A lone lysine supplies the only basic side chain in a site otherwise made of acidic, polar and hydrophobic residues, most of them on helices. The site belongs to a putative bacterial pterin-4-alpha-carbinolamine dehydratase, and the binder is a nanobody of 114 residues.

Target sequence: MAADLLSVEEIDEALLTLDGWEVVDDSIRRELEFDDFMEAIDFITRIAVYAEEMDHHPEIRNVYNIVSLALTTHDAGGLTQKDFDLALKIDIEA

Starting nanobody: DVQLQESGGGLVQAGGSLRLSCAASGSISSFELMGWWRQAPGKEREFVARIFSNGRIDLADSVKGRFTISIDSAENTLALQMNRLKPEDTAVYYCFAYSSGPYWGQGTQVTVSS

Backbone model:
């Protein structure tokens, strides 16, 4: 369980490959703005496919055209490679 | 396991051009993302350019209008065309690819003299 946790150095390196994500507490977060509500919902639907394939799910908050995402690995109590893998797939759809 | 090998670096005068290439041992079409990062002496590695599997291209603000990223599927290579080079572009340039995990090349030195 805790053996999968990333070190501070590993987290810093992983962030280099992402766009718009930041570390907040034990999670990484990104906020995205879309043209309208339907575009935001379409984006959520597209990333849901990746979440189901990986069996790793983000916290998703949607208010109109804004989508806020947070990723963490609850069983590990912090950030693991799974969080960054999903974040990268999300960036592909953004 | 994927191996990436950069080539095309070297010494060039300011205002000149270079074209970097990155050869991949596996099929380049299998990557979700490929790109270029660079690291100047004493600085952190920074983003330069990336191309996603859906064709979207991102460029760092500092290189927009000067650098172009492309994929040559027939050659199985990623390329970075660098025009109007400036001394501040001097860095080691790293090829990056992502498929089920990150892969980095060994880097190629680009030096721009004034």
């Amino acid at each position: 369980m805790a053996a999968d946790l990333l070190s501070v150095e590993e987290i810093d390196e992983a962030l280099l490959t992402l766009d718009g994500w930041e570390v907040v507490d034990d999670s990484i977060r990104r906020e995205l703005e879309f043209d309208d509500f339907m575009e935001a919902i379409d984006f959520i639907t597209r990333i849901a496919v990746y979440a189901e394939e990986m069996d790793h799910h983000p916290e998703i908050r949607n208010v109109y055209n804004i989508v806020s995402l947070a990723l963490t690995t609850h069983d590990a109590g912090g950030l693991t490679q799974k969080d960054f893998d999903l974040a990268l797939k999300i960036d592909i759809e953004a | 396991d994927v191996q990436l090998q950069e080539s095309g670096g070297g010494l060039v005068q300011a205002g000149g051009s270079l074209r970097l290439s990155c050869a991949a041992s596996g099929s380049i079409s299998s990557f979700e993302l490929m790109g270029w990062w660079r690291q100047a002496p004493g600085k952190e590695r920074e983003f330069v350019a990336r191309i996603f599997s859906n064709g979207r291209i991102d460029l760092a603000d500092s290189v927009k209008g000067r650098f172009t990223i492309s994929i040559d599927s027939a050659e199985n290579t990623l390329a970075l065309q660098m025009n109007r080079l400036k001394p501040e572009d001097t860095a080691v340039y790293y090829c990056f690819a992502y498929s089920s995990g990150p892969y980095w090349g060994q880097g190629t030195q680009v030096t721009v003299s004034s």

Residues are numbered sequentially along each chain, not by an antibody scheme, and every replacement is in the binder. All structures and binding outcomes here come from computed models of the complex, and none is measured.

## Variant 1: F52Y

F52Y adds a hydroxyl to Phe52 in CDR2, whose contacts are unknown because the starting design cannot be placed reliably on the target. The predicted binding outcome, compared with the start, is a gain. Tyr52 rests against target Ile92, and the polar tip of its ring may help settle the binder at this partly charged surface. The variant becomes the running best.

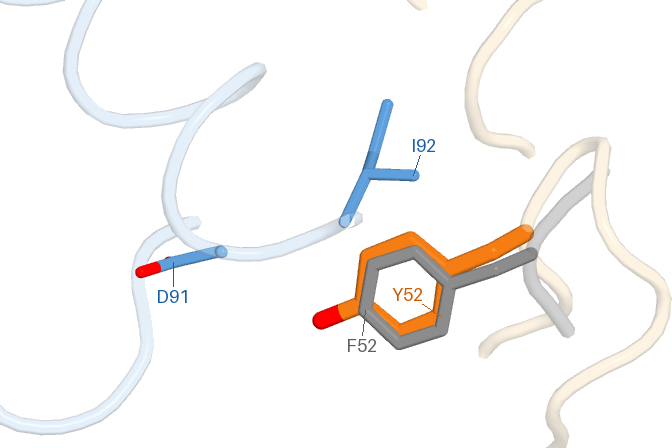
F52Y with target Asp91 and Ile92, showing the old side chain in gray, the new one in orange and target residues in blue. Only one of the repeated predictions is pictured each time, with dashes for its possible hydrogen bonds; only those that persist from model to model count as bonds in the text.

## Variant 2: G101Y

G101Y puts a large ring at Gly101 in CDR3, which grazes target Asp85. Predicted affinity is diminished versus the running best. Tyr101 finds no lasting partner, and binder Trp104 loses its packing with target Glu13. The loop may need the small size or flexibility of glycine, which stays.

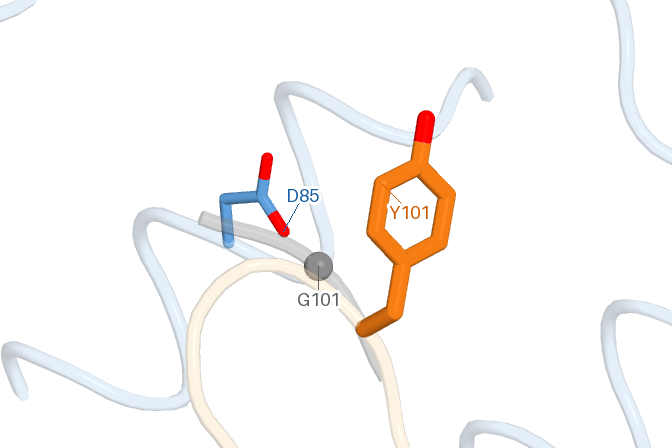
G101Y with target Asp85.

## Variant 3: S53Y

S53Y enlarges Ser53, a CDR2 residue in light contact with target Ile92. The modelled interaction with the target suffers. Tyr53 does lie against Ile92, but binder Tyr98 loses its hydrogen bond to target Asp85, suggesting that the added bulk shifts the binder at the expense of a more valuable contact. Ser53 is kept.

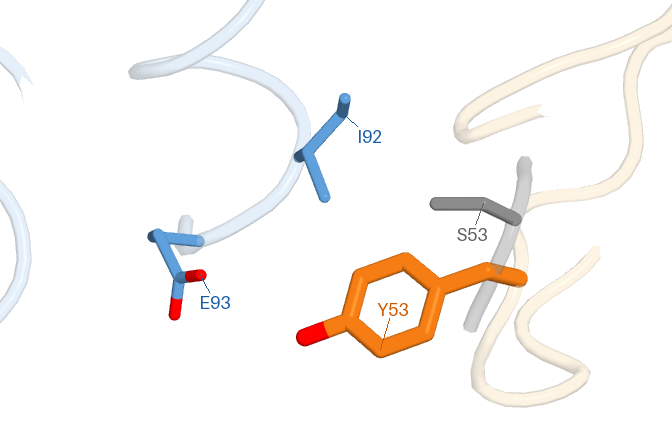
S53Y with target Ile92 and Glu93.

## Variant 4: D58K

D58K reverses the charge of Asp58 in CDR2, which sits near the similarly negative target Asp19. Carrying it, the predicted complex appears less stable than the running best. The binder has no dependable placement, so contacts cannot explain why removing an apparent repulsion fails to help. Asp58 remains.

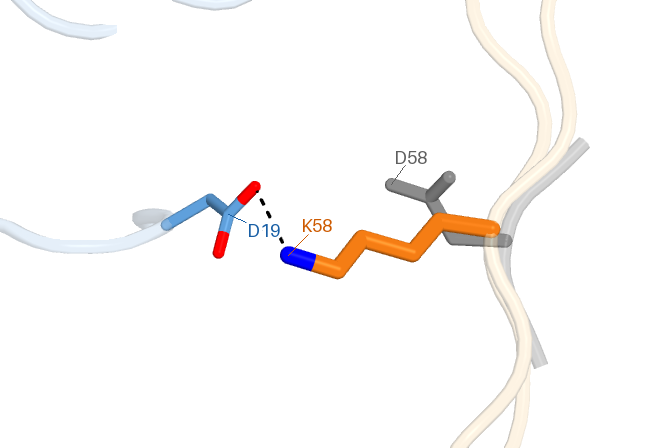
D58K with target Asp19.

## Variant 5: Y98I

Y98I replaces Tyr98 in CDR3, which hydrogen-bonds to target Asp85 and lies against both that residue and target Leu88. The variant is predicted to be a far worse binder than the running best. No reliable arrangement of the complex emerges. Isoleucine is hydrophobic but lacks the ring and hydroxyl that probably let tyrosine serve a leucine and a carboxylate together, and it is not carried forward.

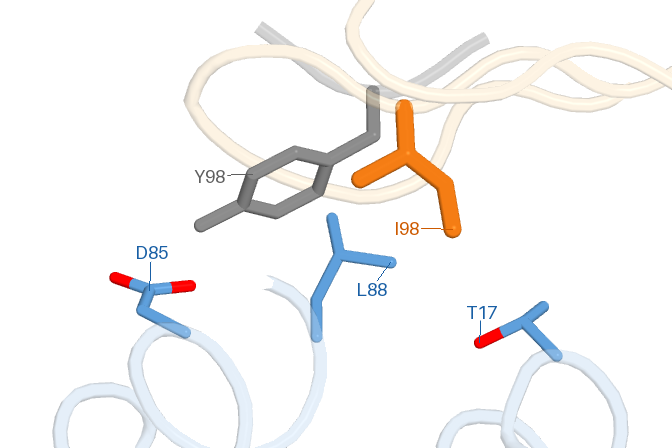
Y98I with target Thr17, Asp85 and Leu88.

## Variant 6: E32D and M34V

In CDR1, E32D shortens Glu32, which forms a salt bridge with target Lys89, while M34V replaces Met34, which has no consistent target contact. Against the running best, the computed outcome for binding is a gain.

Asp32 keeps the salt bridge and adds packing with target Lys89 and Ile92, and Val34 remains out of steady contact. Binder Tyr52 now also meets target Asp91, although binder Arg56 loses a hydrogen bond to the backbone of target Ala94, and binder Trp104 its packing with target Glu13. The shorter acid may draw the loop closer, but valine could also reshape it from within, so neither takes the credit alone. Both are carried forward.

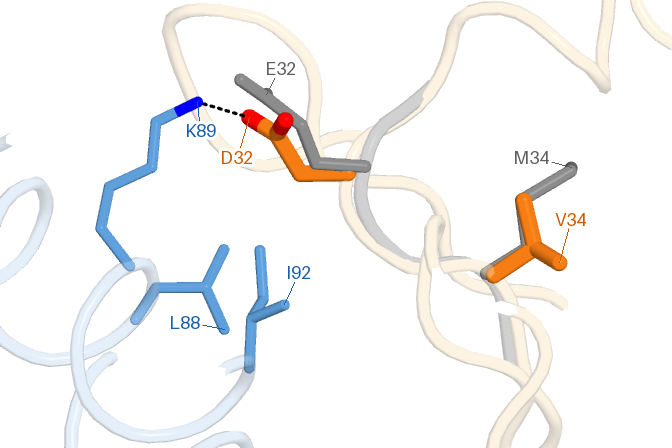
E32D and M34V with target Leu88, Lys89 and Ile92.

## Variant 7: R50F and P102L

R50F replaces Arg50 in CDR2, which donates a hydrogen bond to the backbone of target Thr17 and forms a salt bridge with target Asp19. P102L replaces Pro102 in CDR3, which brushes target Gln81. Expected affinity falls sharply versus the running best, and the binder's position becomes uncertain. Phenylalanine cannot supply arginine's polar bonds, while losing proline may loosen CDR3. Either could be responsible, and both replacements are dropped.

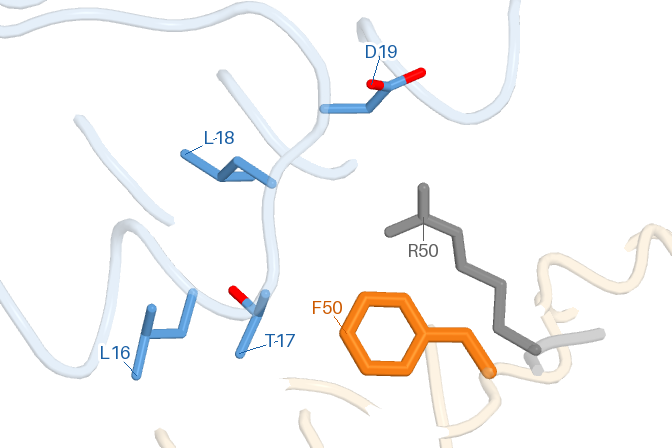
R50F with target Leu16, Thr17, Leu18 and Asp19.

## Variant 8: R56Q and Y98M

R56Q neutralizes Arg56 in CDR2, a hydrogen-bond donor to the backbone of target Asp91, and Y98M removes the tyrosine engaging target Asp85 and Leu88. The predicted interaction suffers badly, leaving no trustworthy model of the contacts. Methionine's lack of a ring and hydroxyl would fit the Y98I result, although the shorter reach of Gln56 may contribute. The running best is unchanged.

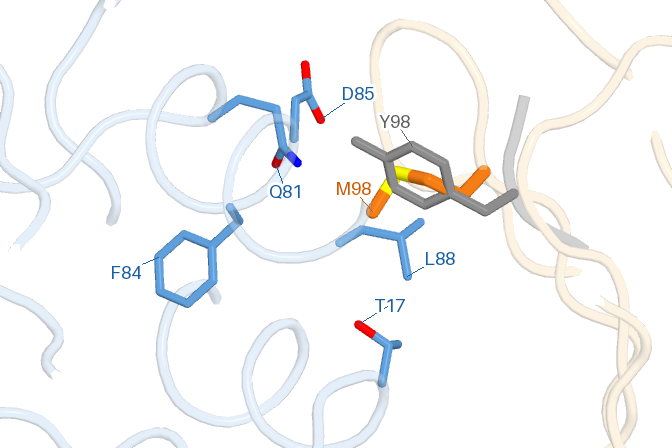
Y98M with target Thr17, Gln81, Phe84, Asp85 and Leu88.

## Variant 9: S53P and F96R

S53P introduces proline where Ser53 skims target Ile92, and F96R puts a charge where Phe96 leans on target Thr17. With both, the modelled complex appears far less stable than the running best, and its geometry is unresolved. Proline may distort CDR2, or arginine may be costly to shield from water at the interface. Neither is kept.

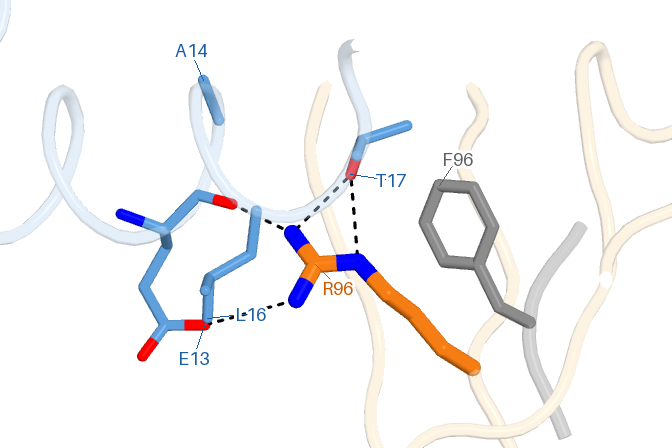
F96R with target Glu13, Ala14, Leu16 and Thr17.

## Variant 10: Y52R and F96Q

Y52R and F96Q exchange aromatic rings for flexible polar chains, removing Tyr52 from target Asp91 and Ile92, and Phe96 from target Thr17. The prediction is for a far worse binder than the running best. The nanobody no longer docks in a credible way. Lost ring packing is a plausible cause, but the two effects cannot be separated, and the pair is discarded.

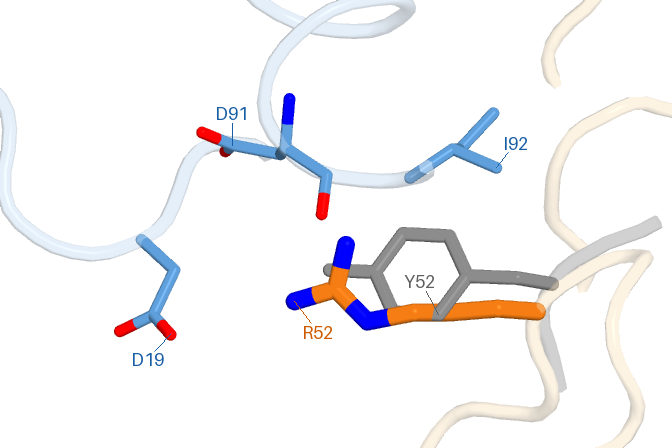
Y52R with target Asp19, Asp91 and Ile92.

## Variant 11: S29D

S29D adds a negative charge at Ser29, a CDR1 residue with no persistent target contact. Compared with the running best, the predicted binding outcome is a wash. Asp29 is equally unengaged, probably lying too far from the target for its charge to matter. Ser29 stays.

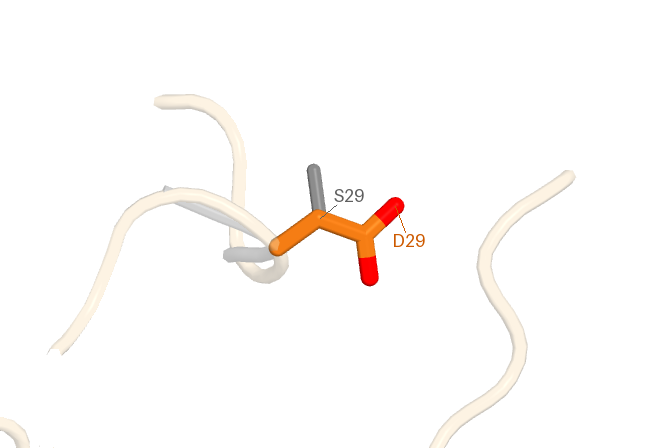
S29D, with no target residue near enough to be drawn.

## Variant 12: R50I and Y98D

R50I removes the arginine bonded to target Asp19 and the Thr17 backbone, while Y98D replaces the tyrosine at target Asp85 and Leu88. Computed affinity is greatly diminished versus the running best, and no contacts can be assigned with confidence. Isoleucine cannot reproduce arginine's bonds, and Asp98 would probably face repulsion from target Asp85. Both replacements are left behind.

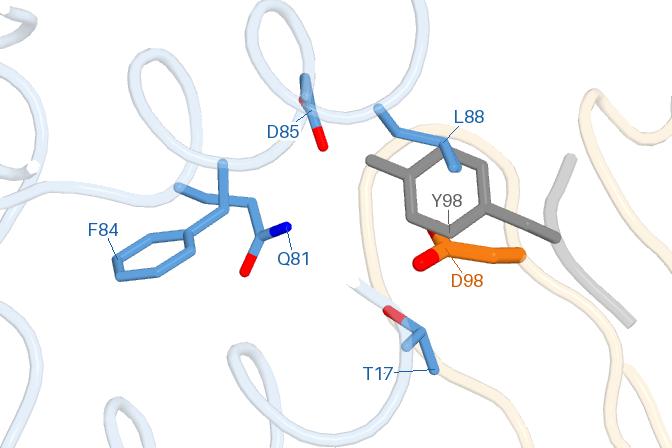
Y98D with target Thr17, Gln81, Phe84, Asp85 and Leu88.

## Variant 13: Y52S and F96M

Y52S takes away the ring lying on target Asp91 and Ile92, and F96M the ring on target Thr17. The modelled interaction suffers relative to the running best, which stands.

Ser52 still meets target Ile92 but not Asp91, while Met96 maintains the contact with target Thr17. Binder Asp32 and Asn54 lose their packing with target Ile92, and binder Arg50 its bond to the Thr17 backbone. New contacts, from binder Arg56, Tyr98 and Gly101 to target Ala94, Thr17 and Asp85 respectively, apparently do not compensate. The small serine may let the interface shift, though methionine could share the responsibility.

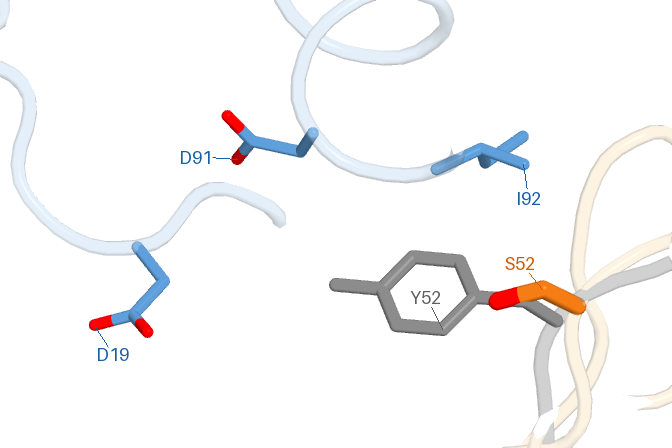
Y52S with target Asp19, Asp91 and Ile92.

## Variant 14: L33M

L33M gives an unbranched side chain to CDR1 position 33, where leucine rests on target Leu88. Carrying it, the computed complex appears more stable than the running best. Met33 touches the same residue, so the contacts do not explain the gain, though a more flexible chain may fit more comfortably. This variant becomes the running best.

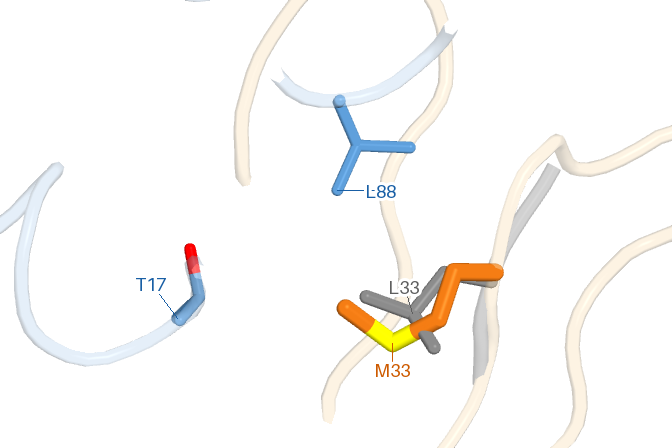
L33M with target Thr17 and Leu88.

## Variant 15: Y52F

Y52F restores the starting phenylalanine in place of Tyr52, which lies across target Asp91 and Ile92. The variant is expected to bind far worse than the running best. Phe52 retains the Ile92 contact but loses Asp91. Binder Arg56 regains its bond to the backbone of target Ala94, and binder Asp58 is no longer near target Asp19, yet these seemingly favorable shifts do not rescue it. Only the hydroxyl differs, so it probably helps seat CDR2, even though no hydrogen bond from it to the target is seen. Tyr52 stays.

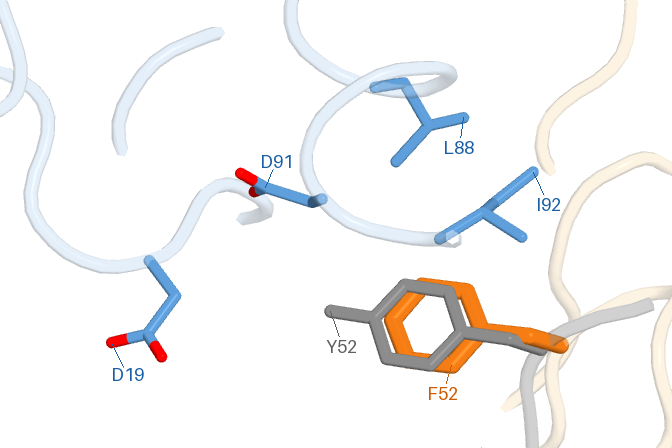
Y52F with target Asp19, Leu88, Asp91 and Ile92.

## Variant 16: F96V and S100N

F96V shrinks the side chain pressed against target Thr17, and S100N replaces Ser100 in CDR3, which just reaches target Asp85. With the running best as the point of comparison, the predicted binding outcome is a gain.

Val96 and Asn100 touch those respective residues only lightly, and the larger changes lie elsewhere. Binder Met33 moves from target Leu88 to Thr17. Binder Arg45 forms a salt bridge with target Glu13, which loses its hydrogen bond to binder Trp104. Binder Tyr98 trades a bond to the backbone of target Asp85 for one to that of Phe84. Valine may make room for this repacking, but its effect is not isolated from that of asparagine. Both are kept.

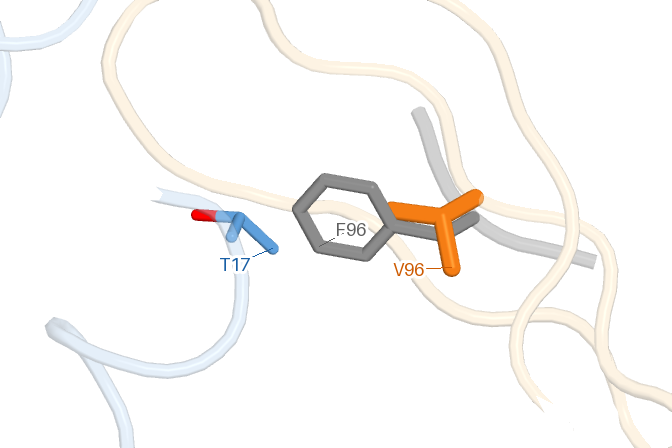
F96V with target Thr17.

## What the target wants

Variant 16 is the overall best, carrying E32D, L33M, M34V, F52Y, F96V and S100N. It is predicted to bind far better than the start, with a confidently modelled interface.

Final nanobody: DVQLQESGGGLVQAGGSLRLSCAASGSISSFDMVGWWRQAPGKEREFVARIYSNGRIDLADSVKGRFTISIDSAENTLALQMNRLKPEDTAVYYCVAYSNGPYWGQGTQVTVSS

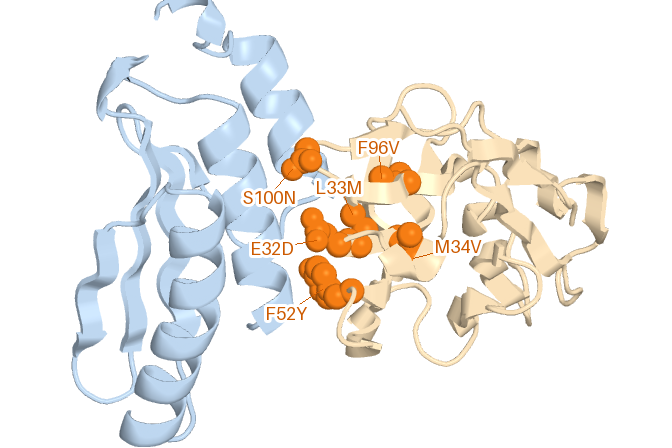
The whole final complex, with the target in pale blue, the binder in pale orange and side chains that differ from the start as orange spheres.

The predictions favor tyrosine where the target sets an aspartate beside a hydrophobic side chain: binder Tyr52 at target Asp91 and Ile92, and binder Tyr98 at target Asp85 and Leu88. Every variant replacing either fares worse. They also favor methionine at binder position 33 and, as parts of paired replacements, a short acid at 32 facing target Lys89 and a small hydrophobic residue at 96 near target Thr17.

In the favored design, binder Trp37, Arg50, Asn54 and Arg56 hydrogen-bond to the target backbone at Leu16, Thr17, Ile92 and Asp91 respectively, which argues for keeping donors there. The framework also contributes tryptophan packing around target Leu16 and the Arg45 salt bridge to target Glu13.

The predictions disfavor a bulky tyrosine at binder position 53 or 101, and lysine at 58 despite the acid opposite. Hydrophobic residues at 50 and polar or charged ones at 96 also look risky, though that evidence comes only from paired replacements.